# Fitting a nanobody to the helices of a bacterial DNA polymerase subunit beta

A histidine standing beside a patch of leucines marked this site on the target, a bacterial DNA polymerase subunit beta. Two helices formed the surface, and the starting nanobody lay across them, mostly through CDR2, CDR3 and its framework.

Target sequence: MNRHAIEKLLAAHRAELGALGVRALSVFGSVARNEAGPQSDVDLLVEFEGTADFDRYMDLKFYLEDLLGRRVDLVTRGALRPRLQQIVEREAVRVA

Starting nanobody: EVQLVESGGGLVQAGGSLRLSCVASGIIVEDYLMAWYRQPPGNERDWVATINSRSIFYADSVKGRFTVSRDNAKNTLYLQMNSLEPEDTATYYCWDVWNDIWGQGTLVTVSS

Here is the predicted structure of the unmutated complex.
Amino acid sequence: MNRHAIEKLLAAHRAELGALGVRALSVFGSVARNEAGPQSDVDLLVEFEGTADFDRYMDLKFYLEDLLGRRVDLVTRGALRPRLQQIVEREAVRVA
Amino acid sequence: EVQLVESGGGLVQAGGSLRLSCVASGIIVEDYLMAWYRQPPGNERDWVATINSRSIFYADSVKGRFTVSRDNAKNTLYLQMNSLEPEDTATYYCWDVWNDIWGQGTLVTVSS
């Protein structure tokens, strides 16, 4: 799985991401490191316009899983635990 | 190795229809995340449609006019283009998203 490919695809779907309330979307984990296998989950960090709520989170998660054909581990910035925060700061790449 | 070969492009008058094909080898089209893109002359590649095992997504500019389908026996992805407009003139590419493999493209010219 190629980080540049996911960047290109998500850019193509930016209008729908915006309609779902996304201000920024970043990839981290194995996809960001270009180490993802064919069946790897996709780790994404999202920042929503305004307040994040469960319905917006789940709508986005389902949309991304449907689009990518893979499980998506979707994390909001406010839910970053210290260990995950360090990983994100080290390797996250803005994709939308 | 993955290879994608587009065909079916040509010259067509506005209002007409055309069906493009993308024949794949090295992957099973049914199981993969695939896309159609197009590059108008002198412009960037624009997204047209995305298809995976469950769903098909279309750009707003082509919704209702273009339809993606596949023939799993032939391992082929299709783009049926109806009600063509001069703005649809472009080189059309199929894309294997996860492997980041593009076809060579097929030219569609829509004349007024």
């Amino acid at each position: 799985m190629n980080r540049h490919a996911i960047e290109k695809l998500l850019a193509a779907h930016r209008a729908e991401l915006g309609a779902l309330g996304v201000r920024a979307l970043s990839v981290f984990g194995s996809v960001a490191r270009n180490e993802a296998g064919p069946q790897s989950d996709v780790d994404l960090l999202v920042e929503f316009e305004g307040t994040a709520d469960f319905d917006r989170y789940m709508d986005l998660k389902f949309y991304l899983e449907d689009l990518l054909g893979r499980r998506v581990d979707l994390v909001t910035r406010g839910a970053l635990r210290p260990r995950l925060q360090q990983i994100v700061e080290r390797e996250a790449v803005r994709v939308a | 190795e993955v290879q994608l070969v587009e065909s079916g492009g040509g010259l067509v008058q506005a209002g007409g229809s055309l069906r493009l094909s993308c024949v794949a080898s090295g992957i099973i089209v049914e199981d993969y995340l695939m896309a159609w893109y197009r590059q108008p002359p002198g412009n960037e590649r624009d997204w047209v449609a995305t298809i995976n095992s469950r769903s098909i997504f279309y750009a707003d500019s082509v919704k209702g006019r273009f339809t993606v389908s596949r023939d799993n026996a032939k391992n082929t992805l299709y783009l049926q283009m109806n009600s063509l407009e001069p703005e649809d003139t472009a080189t059309y590419y199929c894309w294997d998203v996860w492997n980041d493999i593009w076809g060579q493209g097929t030219l569609v010219t829509v004349s007024s």

Every structure and change in binding below was predicted by computation, and none was checked by measurement. Numbering runs sequentially along each chain, with no antibody scheme. Each mutant was made from, and compared with, the best design up to that point, called the reference.

## CDR2 and CDR3 at opposite ends of the site

The first mutant paired T50F with W98Y. Binder T50 had hydrogen-bonded to that histidine, H13, while W98 lay against target M1, L68 and R70 and bonded to the L68 backbone. In simulations of the complex, this mutant bound far less favorably than the reference. No reliable pose emerged. A phenyl ring may have crowded H13, but neither edit was tested alone.

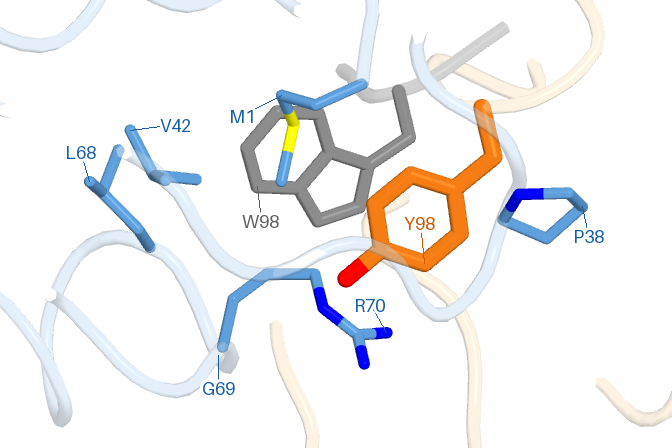
W98Y near target M1, L68 and R70, with the old side chain gray, the new one orange and target residues blue. In every panel, a dashed line is a polar contact in that particular model; a bond that most other predictions lack is treated as absent in the text.

N52L and S55N changed two CDR2 hydrogen-bonders: N52 had engaged the backbone of target D66 and L67, and S55 had engaged D66. With both in place, predicted binding stayed about level, and the reference was kept. L52 only grazed target D66 through G69, N55 rested on D66, and binder W98 picked up G69. The original bonds were apparently dispensable or compensated.

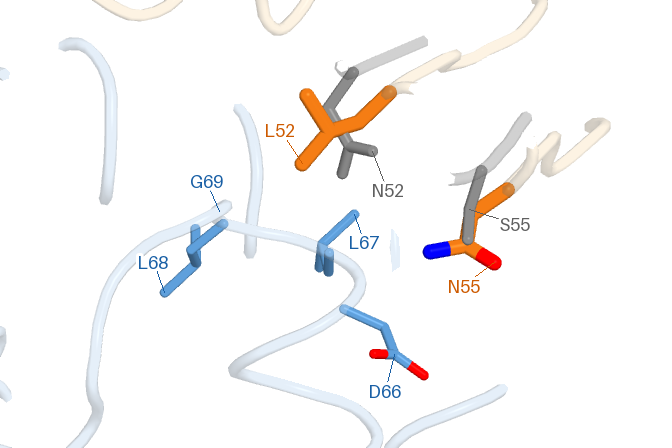
N52L and S55N beside target D66, L67, L68 and G69.

W98D alone replaced the indole covering target M1, L68 and R70 with a short acid. The edit improved predicted affinity and entered the reference. D98 formed a salt bridge with R70 and a main-chain hydrogen bond with M1, while binder D100 gained a bond to target H4. Those polar contacts plausibly outweighed the lost packing.

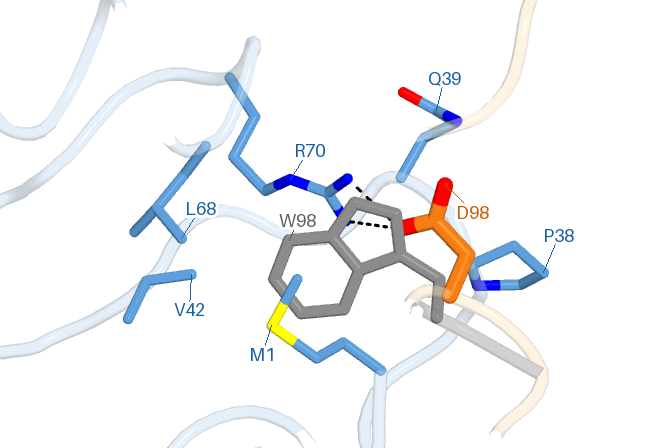
W98D with target M1, L68 and R70.

D98W and N99D moved the acid one place along, from the residue that held target M1 and R70 to one with no lasting contact. This was likely a poorer binder than the reference. W98 lay on M1 and R70 again, and D99 found no partner, so the shifted charge seemingly could not replace the salt bridge.

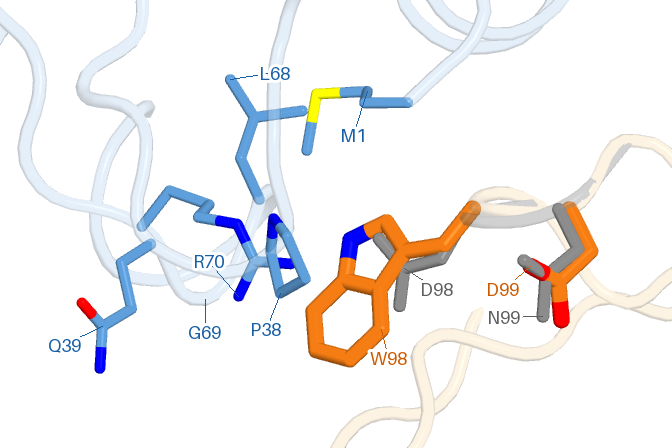
D98W and N99D near target M1, L68 and R70.

D100N neutralized an aspartate that had hydrogen-bonded to target N2 and H4 and leaned on N2 and A5. The simulated complex was less favorable than the reference's. N100 kept the packing but neither bond. Binder D98 also lost its bond to M1 and T50 its contact with L67, although L33 gained L9. The carboxylate, a stronger acceptor than an amide, may have steadied CDR3 against the target's N terminus.

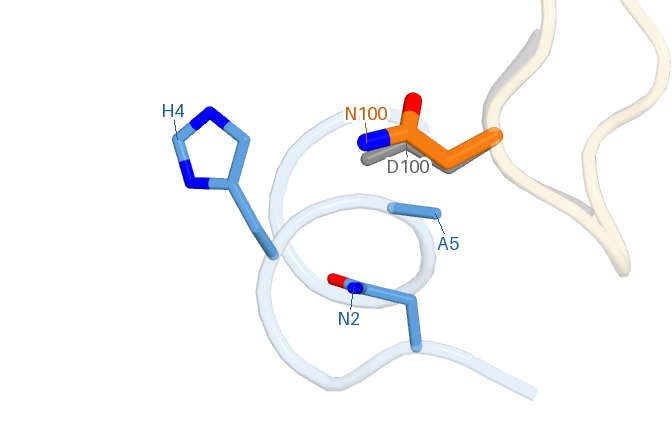
D100N beside target N2, H4 and A5.

V29I, N52S and D98W came together. Binder V29 had no persistent target contact, N52 bonded to the backbone of D66 and L67, and D98 held M1 and R70. With the three in place, predicted binding rose, and all were carried forward. I29 stayed off the target, S52 kept the D66 backbone bond, and W98 covered M1, I6, L68 and R70.

Binder S53 now bonded to the target's G69 backbone, R54 reached E65 and L33 reached L9, while the bonds from S55 to D66 and D100 to H4 disappeared. The smaller serine may have let CDR2 settle closer, though this mutant isolated no single edit.

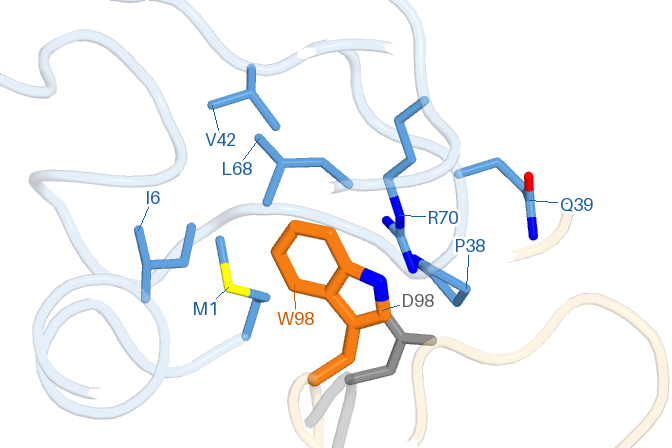
D98W among target M1, I6, L68 and R70.

## The leucine patch and its acidic rim

L33G and T50H altered the residues over the target's leucines. L33 had touched L9 and L68, and T50 had touched L9 and L67 while bonding to H13. The pair sharply weakened predicted affinity, and the complex could not be modelled with confidence. Glycine probably left a cavity, and histidine may have been too bulky.

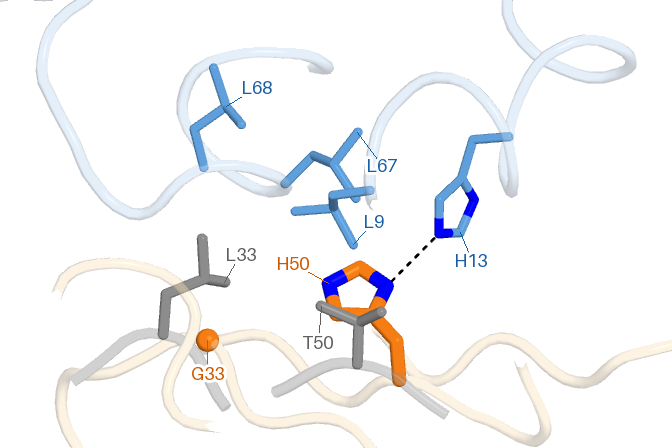
T50H and L33G facing target L9, H13, L67 and L68.

R54Y, S55R and F57S rewrote much of CDR2. R54 had salt-bridged target E65 and lain along D66 and G69, S55 had touched D66, and F57 had covered H13, Y63, D66 and L67. The result was likely a much poorer binder than the reference. It had no dependable pose, so losing both the charge pair and the aromatic cover is only a plausible explanation.

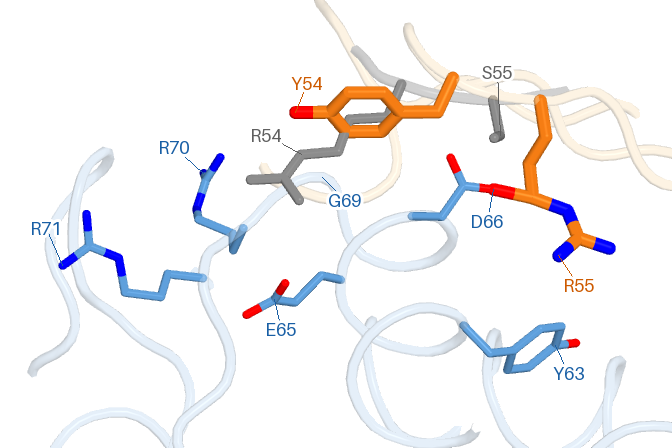
R54Y and S55R near target Y63, E65, D66 and G69.

S52N and R54G replaced the serine bonded to the target's D66 backbone and the arginine paired with E65. In simulation, this mutant bound far less favorably than the reference. N52 bonded to the backbone of D66 and L67, and S55 traded packing on D66 for a bond, but G54 held nothing and S53 let go of G69. The restored bonds apparently could not make up for the loop's grip on E65 and G69.

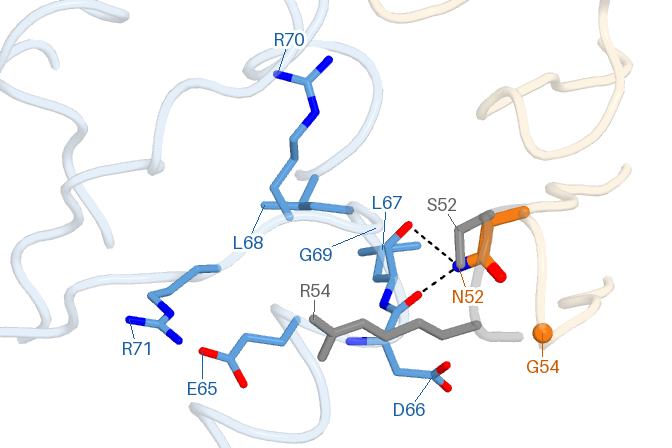
S52N and R54G along target E65 through R71.

S55A removed a hydroxyl from a residue resting on target D66, and N99D added a charge where there had been no regular contact. With these in place, computed binding rose, and both joined the reference. A55 still rested on D66 and D99 remained unengaged, so the contacts did not explain the gain.

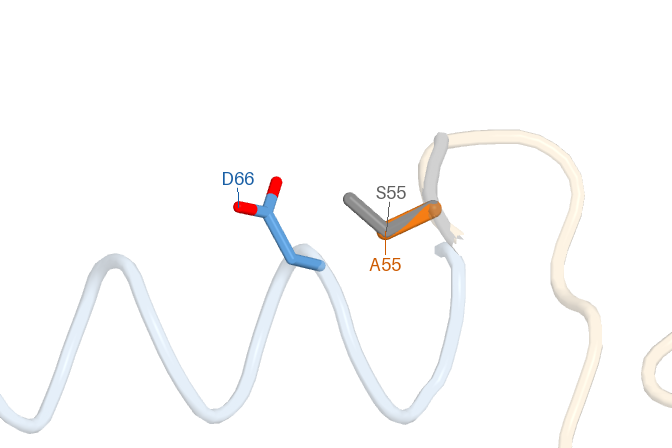
S55A next to target D66.

L33F, S53Q and W98E involved all three CDRs. Binder L33 had sat on target L9 and L68, S53 had bonded to the G69 backbone, and W98 had lain on M1 and R70. Together the edits greatly weakened predicted affinity, leaving no trustworthy pose. Since an acid at 98 had helped earlier, added bulk at 33 or 53 seemed the likelier cause.

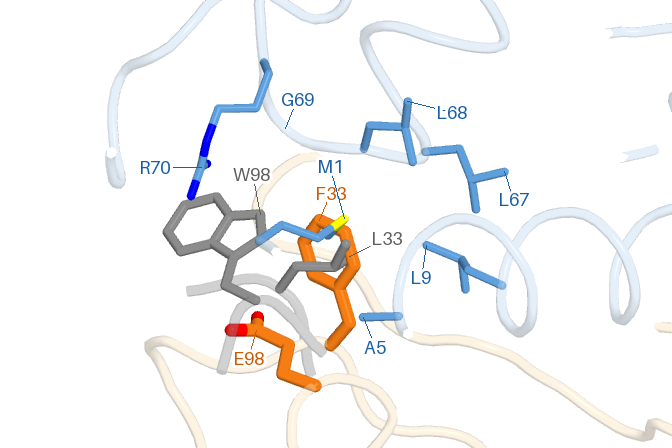
L33F and W98E near target M1, L9, L68 and R70.

T50I and S53G each removed a hydroxyl. T50 had bonded to target H13 beside L9 and L67, and S53 to the G69 backbone. This was likely a far poorer binder than the reference, and its placement was uncertain. Isoleucine keeps threonine's branching but has no side-chain group to bond with histidine, which may have been part of the cost.

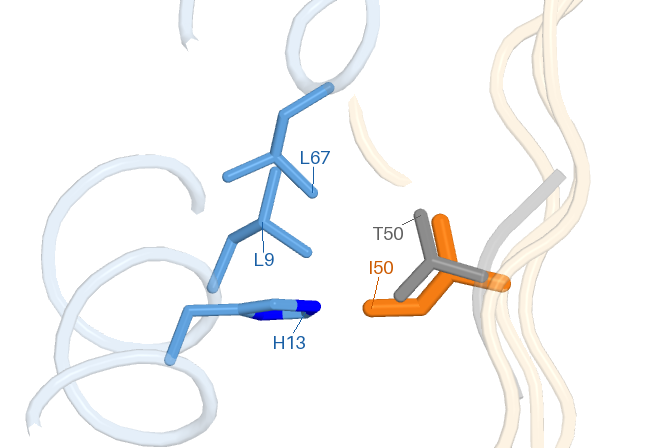
T50I facing target L9, H13 and L67.

## CDR3 on the N-terminal helix

W95I and V97L reshaped two hydrophobic contacts: W95 had spanned target A5, K8 and L9, and V97 had touched A5 and L9. Simulated binding was much less favorable than for the reference, with no convincing pose. Hydrophobicity alone was seemingly insufficient, perhaps because isoleucine lacks the broad face of an indole or leucine needs more room than valine.

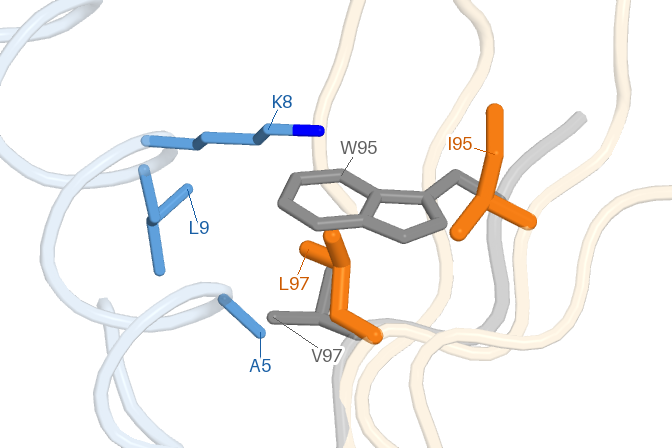
V97L and W95I against target A5, K8 and L9.

## CDR2 at the helix end around target D66

S52G alone removed the side chain of the serine bonded to the target's D66 backbone. With it in place, predicted binding fell steeply. G52 made no lasting contact, binder S53 lost its bond to G69, and R54 lost both packing and salt bridge with E65. That suggested serine also held its neighbours in position.

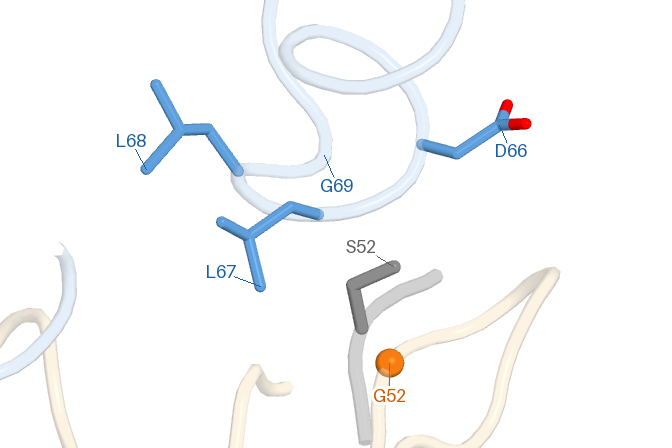
S52G beside target D66 through G69.

S52N put the starting asparagine back at that same D66 contact. This edit greatly weakened computed affinity, and no reliable pose was found. Asparagine had been accommodated in earlier designs, so its longer side chain may have conflicted specifically with the CDR2 arrangement that reached target E65 and G69.

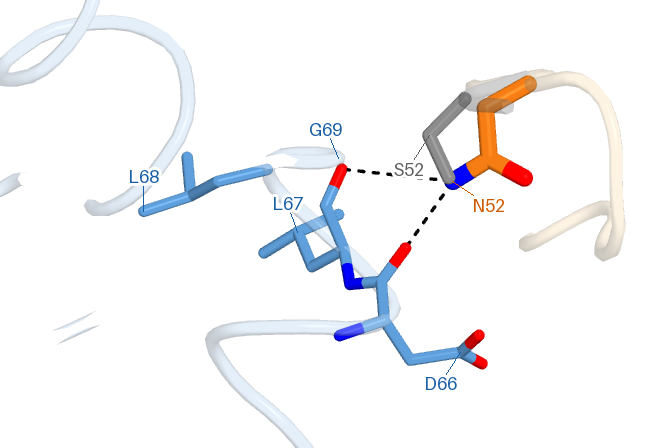
S52N beside target D66 through G69.

## The centre and edges of the site

L33F and T50V enlarged the residue on target L9 and L68 and swapped a hydroxyl for a methyl in the one that touched L9 and L67 and bonded to H13. This was likely a much poorer binder than the reference, with no well-defined pose. Crowding at 33, loss of the histidine bond, or both could have been responsible.

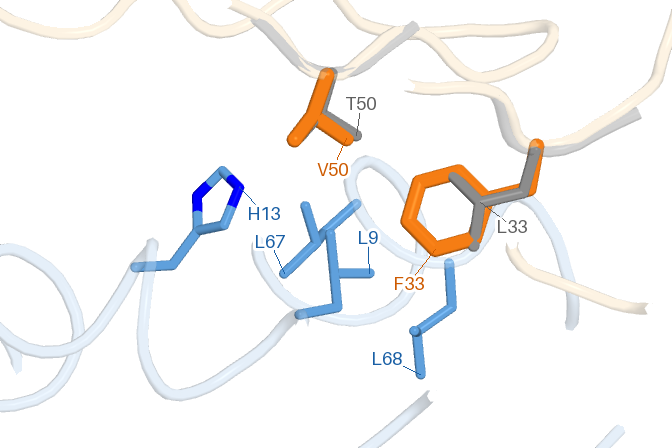
L33F and T50V laid onto the earlier design's pose, with target L9, H13, L67 and L68.

A55M and D100Y added bulk where A55 had touched target D66 and D100 had touched N2 and A5. In the simulated complex, the mutant bound far less favorably than the reference. M55 stayed on D66, while Y100 lay on H4 and A5, leaving N2. Binder Y37 gained K8 and V97 lost L9. Tyrosine may have displaced CDR3, although these modest shifts hardly explained so large a drop.

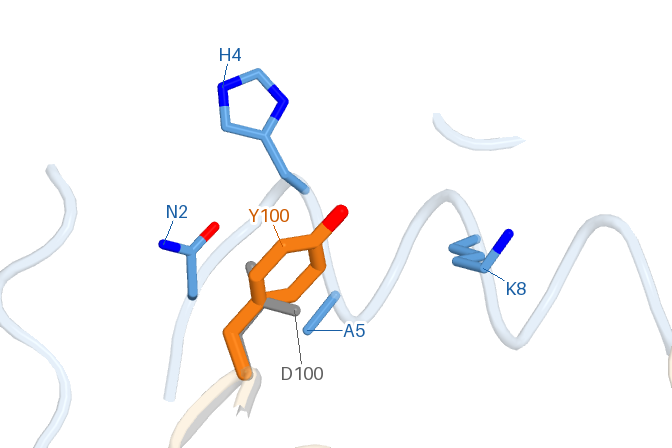
D100Y near target N2, H4, A5 and K8.

S52R, R54K and F57G changed the residues that had, respectively, bonded to the target's D66 backbone, paired with E65, and covered H13, Y63, D66 and L67. With these in place, predicted binding fell. R52 kept the backbone bond, salt-bridged D66 and touched G69, but K54 and G57 were disengaged. Binder T50 shifted its packing from L9 and L67 to H13, S53 lost G69, I56 gained L67 and Y37 gained K8. The new charge pair may have partly offset the losses.

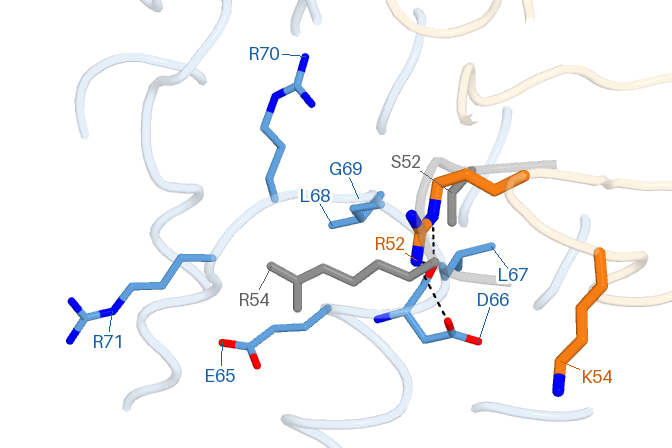
S52R and R54K along target E65 through R71.

## What this target wants from a binder

The best design overall came from the S55A and N99D mutant: EVQLVESGGGLVQAGGSLRLSCVASGIIIEDYLMAWYRQPPGNERDWVATISSRAIFYADSVKGRFTVSRDNAKNTLYLQMNSLEPEDTATYYCWDVWDDIWGQGTLVTVSS

It differed from the start by V29I, N52S, S55A and N99D, with position 98 back at tryptophan. It was predicted to bind far better than the start, through a confidently modelled interface.

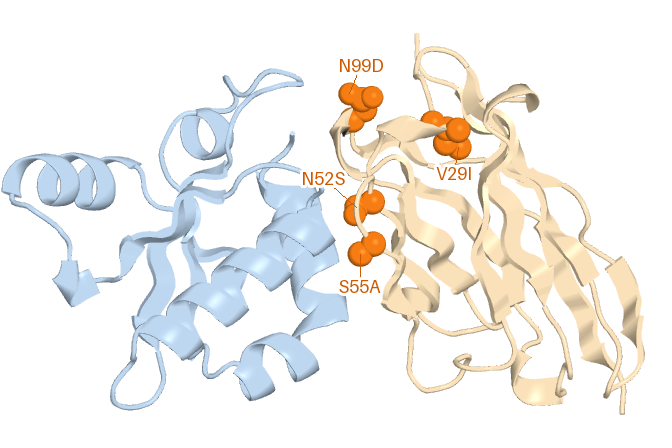
The whole final complex, with the target pale blue, the binder pale orange and side chains differing from the start as orange spheres.

The predictions favored a closely fitted centre: binder L33 on target L9 and L68, and a small, hydroxyl-bearing T50 at H13. Aromatic W47 and F57 surrounded that histidine, while W95 and V97 covered the helix carrying A5 and L9. Every mutant that changed 33, 50, 57, 95 or 97 fared worse, though always with several edits at once.

The clearest single preference was serine at binder position 52, bonded to the target's D66 backbone, with S53 reaching G69 and a long, positive R54 pairing with E65. Alanine suited position 55, though its share of the gain was never separated from that of D99. Near the target's N terminus, aspartate was favored at binder position 100. Position 98 could meet R70 with tryptophan or aspartate, and aspartate won the only direct comparison, made before CDR2 changed.

The predictions argued against glycine or asparagine at 52, against neutralizing D100 and, less directly, against adding bulk over the leucines or removing the side chains that held target H13 and E65.